The target is ribosomal protein L30E from Oscillospiraceae.

Target sequence: MKDKTGLLTMCKKAGRLVTGMDMAKDACRNGTAFAVFTASDLSEKSLKEIRFHCGQGGVPLYASGMTMDEIGTALGKRSGIIAVTDKGFAAGLSKGLVPADTTEK

Starting minibinder sequence: SRIDELFKKIFQIFNVLQRVEDILDEKGASEEAEERVDEILDRLFELFNKVLELEEAGEGEEVEEEKEEVMEELEELFKEARELYNEVAN

Folding the sequences together gives this model.
């Protein structure tokens, strides 16, 4: 996803993403999330938590390959979790990525 | 604001191109059509970066003239994207 920093910035400007655990969980729960992306340095606890909610919501989860700092540069705020709320942006940002297994207990 | 209108037009064009990609996936990819999508996306990204610069530049007669020039380019690009959509949809 590093090679898609420009698309990520566009997605933010369009108002088609939310950041952070609480907002991402809400987006998974209310059916507005089309994909969730995680920072490469996200804690194991946080990763387990968002993975559970993505599984419950049927939302694909992707490792972004970007650190929280790199995401912060693209979005203007340091973030570990991004939920994309637009099908087109989600497809573009996830192109070439393999979704994580969200069936873990 | 005019900046908001410029961003909205950019996102409209992006959405049209995603619909083109969906159709190409359904009907089987055309190398020619995929190349046209890529060309429009490249120009769209360049215009997006220009709008980001104009957003930071503030106010001024030259800045407002540049915003209008960008809108004109976006309207042409939107026409190109819609033409491509109609070609692949029919």

All structures and binding changes here are computed rather than measured, and reflect how a prediction model rates each variant's interface.

Design 1 makes the binder swaps F11Y+E26R and scores below the starting sequence. F11, on the binder's first helix, lies against target K13 and A14, while binder E26 has no lasting contact. Tyrosine adds a hydroxyl to the contacting ring, and arginine reverses a charge. The variant cannot be placed reliably on the target, and the effects of the two swaps cannot be separated. The starting sequence remains the working design.

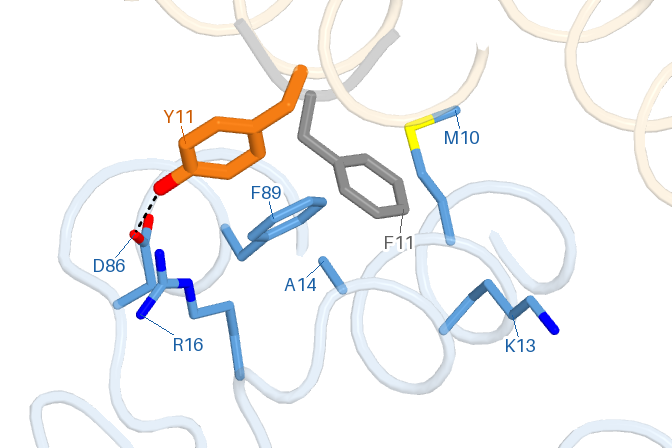
F11Y is shown near target M10, K13 and A14, with the old side chain in gray, the new one in orange and target residues in blue. Here and below, any dashes link polar atoms that lie close in one sampled model; the description keeps to bonds found in a majority of the models.

Design 2, F11Y+Q18F+S30N, also ranks worse than the working design. Besides altering the ring next to target K13 and A14, it puts an aromatic side chain in place of binder Q18, which rests on target G88. Binder S30 is a loop residue with no regular partner on the target. The binding geometry is again uncertain. Suspicion falls on F11Y, which both designs share, though neither tests it alone.

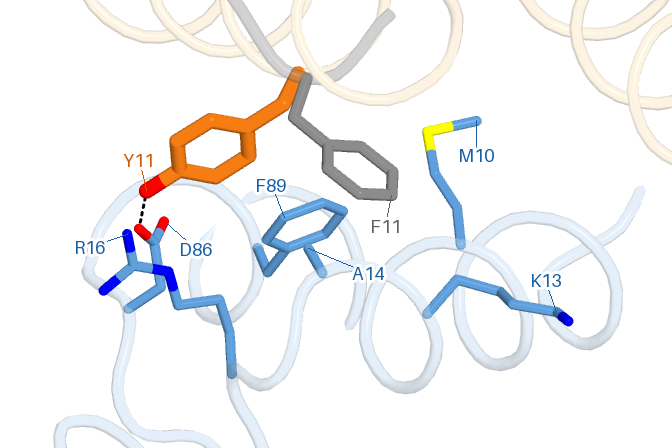
F11Y is drawn with target M10, K13, A14, R16, D86 and F89.

Design 3 carries only L52Y, which is predicted to be harmful. L52, on the binder's second helix, leans on target K13. Lysine has a hydrocarbon stalk beneath its charged tip, which makes leucine a reasonable neighbour. A bulkier, more polar tyrosine may fit poorly there, but no dependable model of the complex is available to check this.

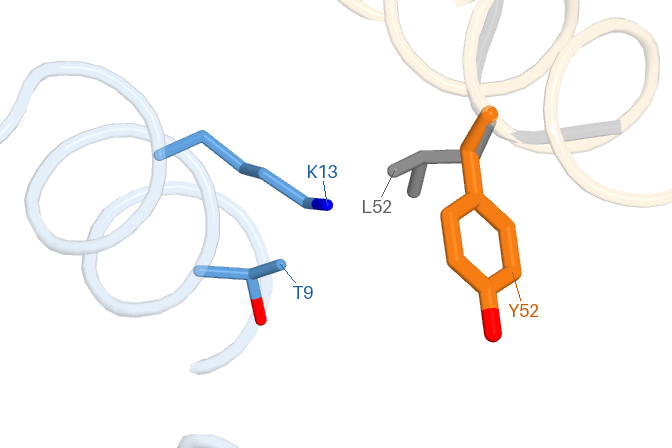
L52Y is overlaid on the earlier design's pose, beside target T9 and K13.

With E68R in design 4, the modelled interface improves. Position 68 lies on the binder's third helix, and neither glutamate nor arginine keeps in touch with the target, so the contacts do not explain the gain. An indirect effect of the charge reversal is possible. E68R is carried into the working design.

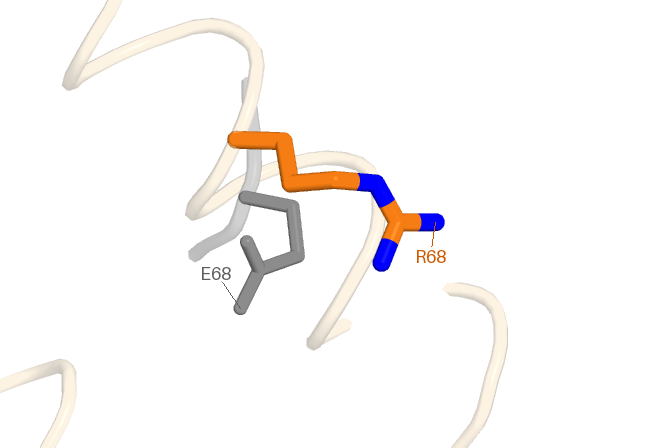
E68R is shown with no target residue close enough to draw.

Design 5 combines F11Y+F48H+V51A and scores far below the working design. Before the swaps, binder F11 covers target M10, K13 and A14, and binder F48, on the second helix, covers target T9, M10 and K13. Binder V51 makes no persistent contact. Making both rings more polar plausibly weakens their shared hold on the target's methionine and lysine, although the variant has no clear placement and no single swap can be blamed.

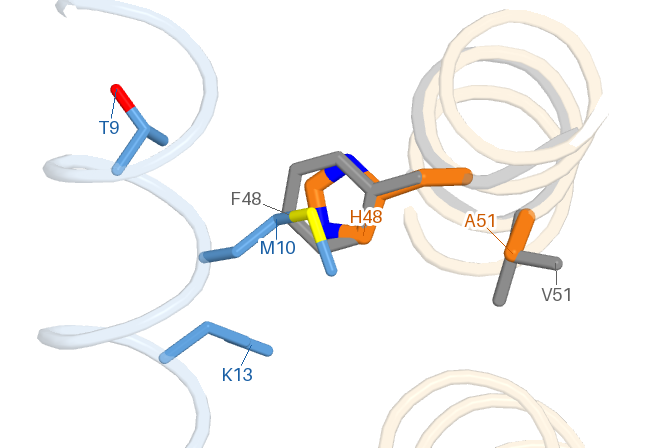
F48H and V51A are overlaid on the earlier design's pose, with target T9, M10 and K13.

In design 6 the sole swap is L44V, and the modelled interface deteriorates sharply. L44, on the binder's second helix, only grazes target M10, yet with valine the complex is no longer predicted with confidence. So light a contact hardly accounts for the loss. Valine is shorter, branches close to the backbone and is less favourable in helices, so it may disturb the segment carrying binder F45 and F48.

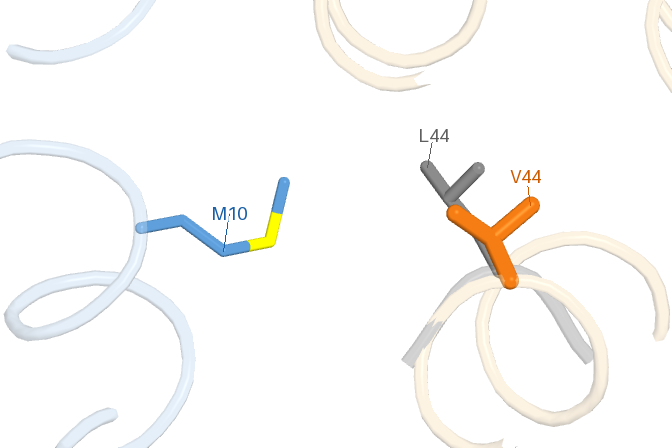
L44V is overlaid on the earlier design's pose, next to target M10.

Design 7 has F11Y alone and is predicted to bind more weakly. Phenylalanine sits against target M10, K13 and A14, whereas the tyrosine variant finds no convincing docked position. Here the added hydroxyl is the only difference. A likely reason for the loss is the cost of pressing a polar group, which prefers water, into a largely nonpolar contact.

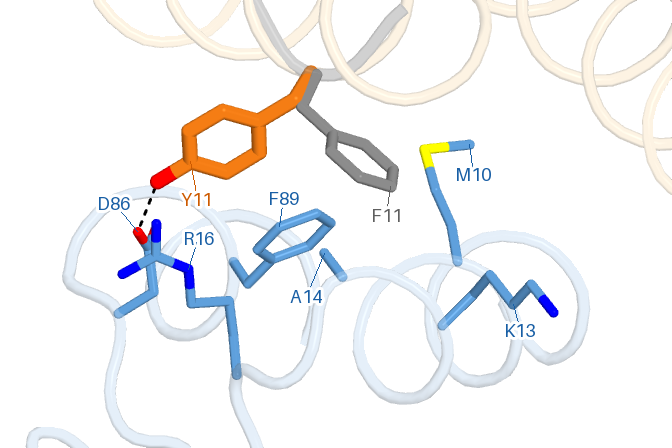
F11Y appears among target M10, K13, A14, R16, D86 and F89.

Design 8, D22E+F45M, ranks far better than the working design. On the binder's second helix, F45 meets target G6, L7 and M10, and its replacement keeps G6 and M10. Methionine is still hydrophobic but is slimmer and more flexible, so it may settle more easily against the target helix. On the first helix, binder D22 has no stable contact, while the longer E22 just reaches the oppositely charged target K87. Either swap could contribute, and both join E68R in the working design.

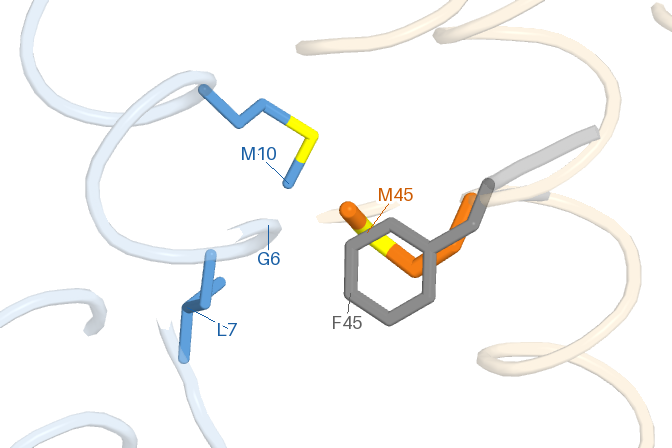
F45M is shown with target G6, L7 and M10.

Design 9 brings F11Y+I13V and is predicted to bind much more weakly. Binder Y11 stays against target M10 and A14 and forms a hydrogen bond to the A14 backbone, but it loses target K13. Binder position 13, on the first helix, has no consistent contact as isoleucine or valine. The new hydrogen bond apparently does not repay the lost packing, though an indirect cost of I13V cannot be excluded.

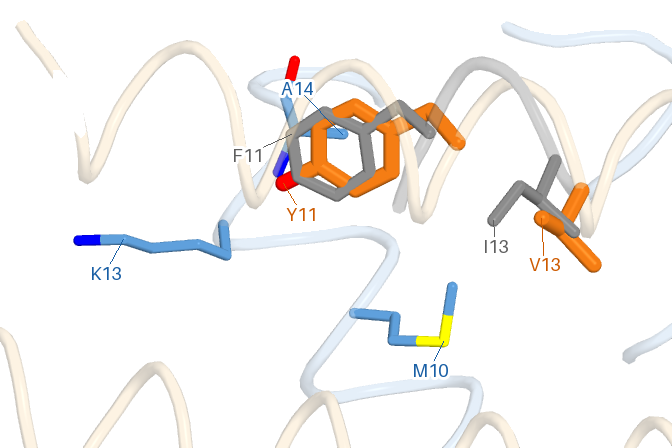
F11Y and I13V are drawn with target M10, K13 and A14.

For design 10, F11W+F14H+E34Y, the ranking is far worse. Binder F14, about one helical turn from F11, normally nestles among target L7, M10, G88 and F89, a hydrophobic patch that probably suits histidine poorly. Tryptophan may be too large for the place F11 occupies. Binder E34, on the second helix, only brushes target K95 before it is replaced. With simultaneous swaps and no trustworthy bound structure, these explanations remain tentative.

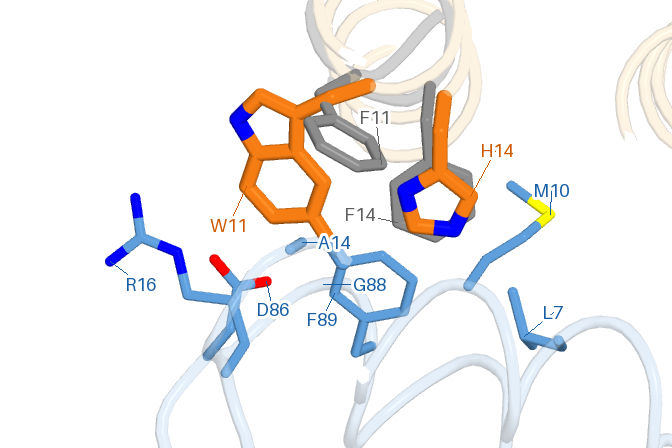
F14H and F11W are shown with target residues including L7, M10, A14, G88 and F89.

Design 11 introduces E22R+E34A+E55L, a combination predicted to be very harmful. Each of these binder glutamates lies near a target lysine. E55, on the second helix, forms a salt bridge with target K13, while E22 and E34 lightly touch target K87 and K95, respectively. Leucine and alanine cannot pair with a charge, and arginine could repel one. Lost charge complementarity is a reasonable reading, but the variant's placement is unresolved and each swap's share is unknown.

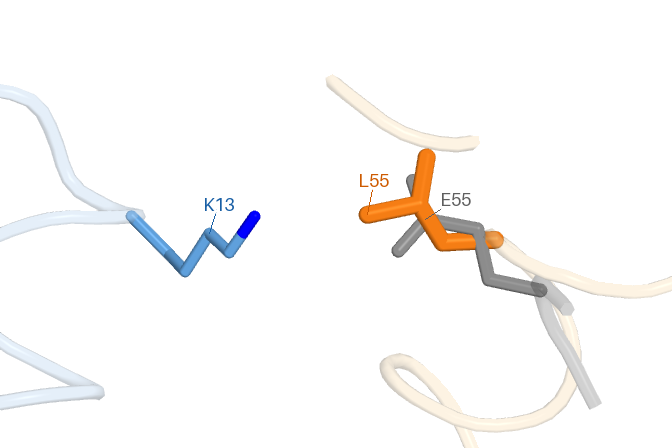
E55L is shown beside target K13.

Design 12 takes F48H by itself and scores far below the working design. Binder H48 keeps the contacts with target T9 and M10 but gives up target K13. A salt bridge appears elsewhere, between binder E34 and target K95, without making up the difference. This suggests that position 48 needs the larger, nonpolar ring, and that F48H may also have contributed to the loss in design 5.

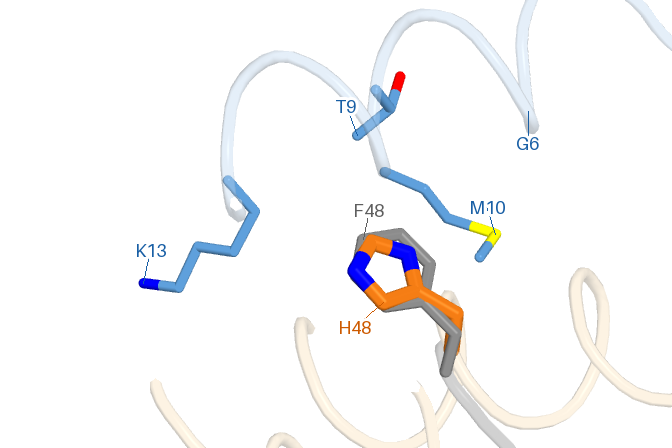
F48H is drawn with target G6, T9, M10 and K13.

Design 13, Q18F+L41S+E65R, is predicted to bind more tightly. Where binder Q18 touches only target G88, F18 spreads from the first helix across target K87, G88 and A91. Glycine and alanine leave a shallow surface that a flat ring can cover. Binder positions 41 and 65, on the second and third helices, have no sustained contact before or after. Q18F is therefore the most direct explanation, although it is not isolated, and its appearance in the weaker design 2 may reflect the company of F11Y. All three swaps enter the working design.

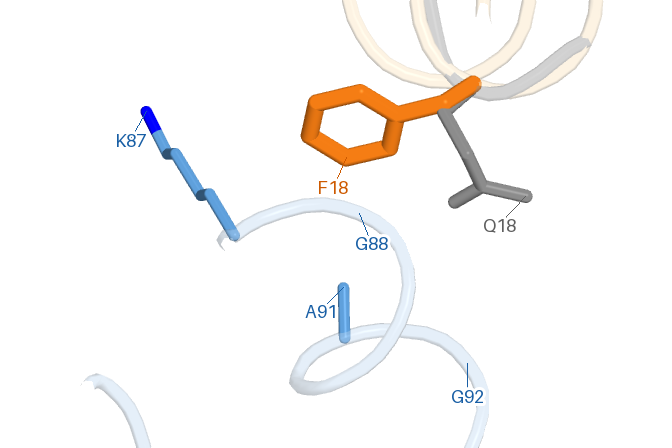
Q18F is shown with target K87, G88, A91 and G92.

Design 14 restores the original residue through M45F, and it ranks worse. The ring keeps target G6 and M10 and regains target L7, and binder L17 picks up a contact with target M1. More contacts evidently need not mean a better predicted interface. This reversal isolates position 45 and supports a role for methionine in the gain of design 8, perhaps through a less strained fit. M45 stays.

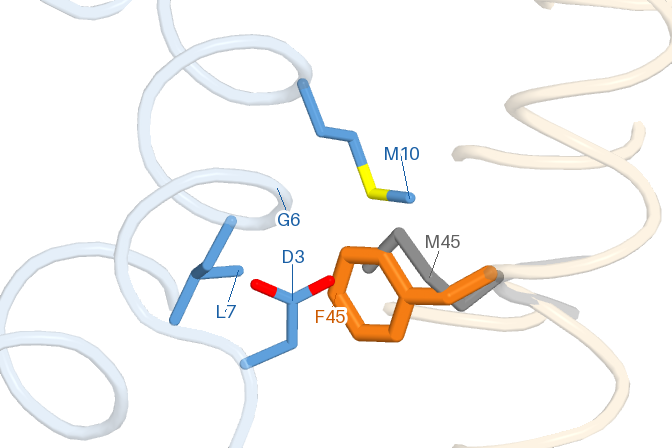
M45F is drawn with target D3, G6, L7 and M10.

When design 15 applies F11Y alone to the updated working design, the modelled interface deteriorates greatly. Binder F11 reaches target M10, K13 and A14, but Y11 retains only A14. The hydroxyl seems to shift the ring away from the methionine and lysine, consistent with the loss in design 7.

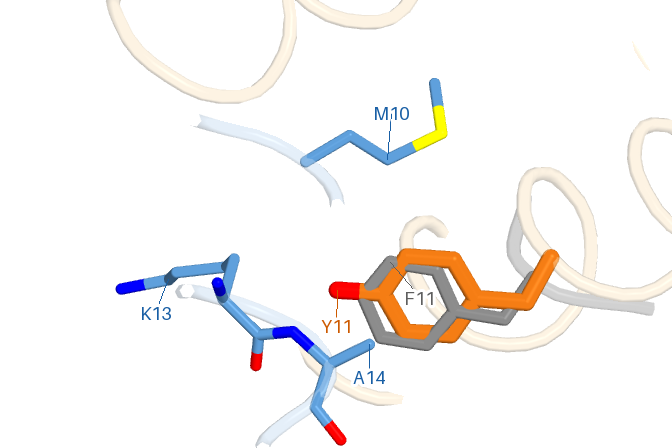
F11Y is shown against target M10, K13 and A14.

Design 16, E5A+F7Y+F11Y, scores far below the working design. All three swaps lie on the binder's first helix. Position 5 has no regular contact in either form, and Y7 rests on target K13 just as F7 does. Binder Y11 keeps target A14, leaves M10 and K13, and now meets target R16, D86 and F89, with hydrogen bonds to R16 and D86. The other swaps may contribute, but once again new polar bonds appear to be a poor exchange for the original packing.

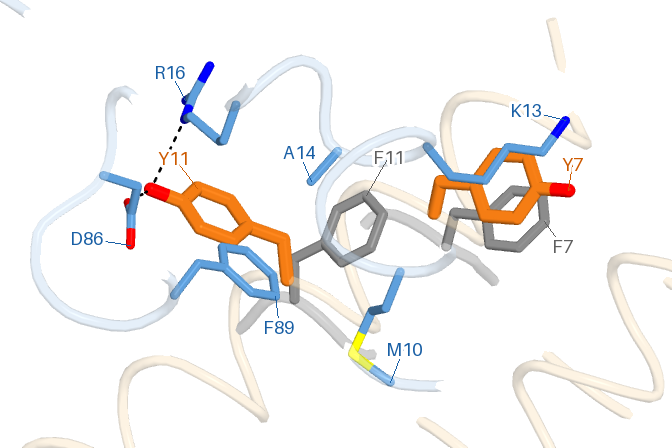
F11Y and F7Y are drawn with target M10, K13, A14, R16, D86 and F89.

The best design overall is design 13, which carries Q18F+D22E+L41S+F45M+E65R+E68R. It ranks far better than the start, and its interface is predicted with confidence.

Final sequence: SRIDELFKKIFQIFNVLFRVEEILDEKGASEEAEERVDEISDRLMELFNKVLELEEAGEGEEVEREKREVMEELEELFKEARELYNEVAN

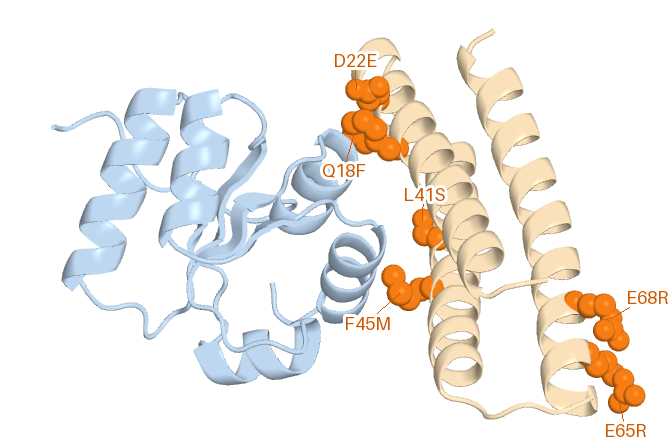
The whole final complex is shown with the target in pale blue, the binder in pale orange and the side chains that differ from the start as orange spheres.

Against this target, the predictions favour a hydrophobic face built from the binder's first two helices. Binder I10, F11, F14, M45 and F48 gather around target M10, while binder F7, F11 and F48 lie against target K13. Single swaps support phenylalanine at binder positions 11 and 48, and flexible methionine at 45 beside target G6. Phenylalanine also appears to suit position 14, against target L7, G88 and F89, and position 18, over target K87, G88 and A91, though that evidence comes from combined swaps. The same caution applies to binder glutamates E55 and E22, which form salt bridges with target K13 and K87 in the final model. Away from the contacts, arginine at binder position 68 is favoured for reasons that remain unclear.

The predictions also favour keeping binder L44 over valine and L52 over tyrosine, although neither is a main contact in the final complex. They argue against removing the lysine-facing glutamates together and, most clearly, against tyrosine at binder position 11 or histidine at 48, even when the variant gains a hydrogen bond or a salt bridge.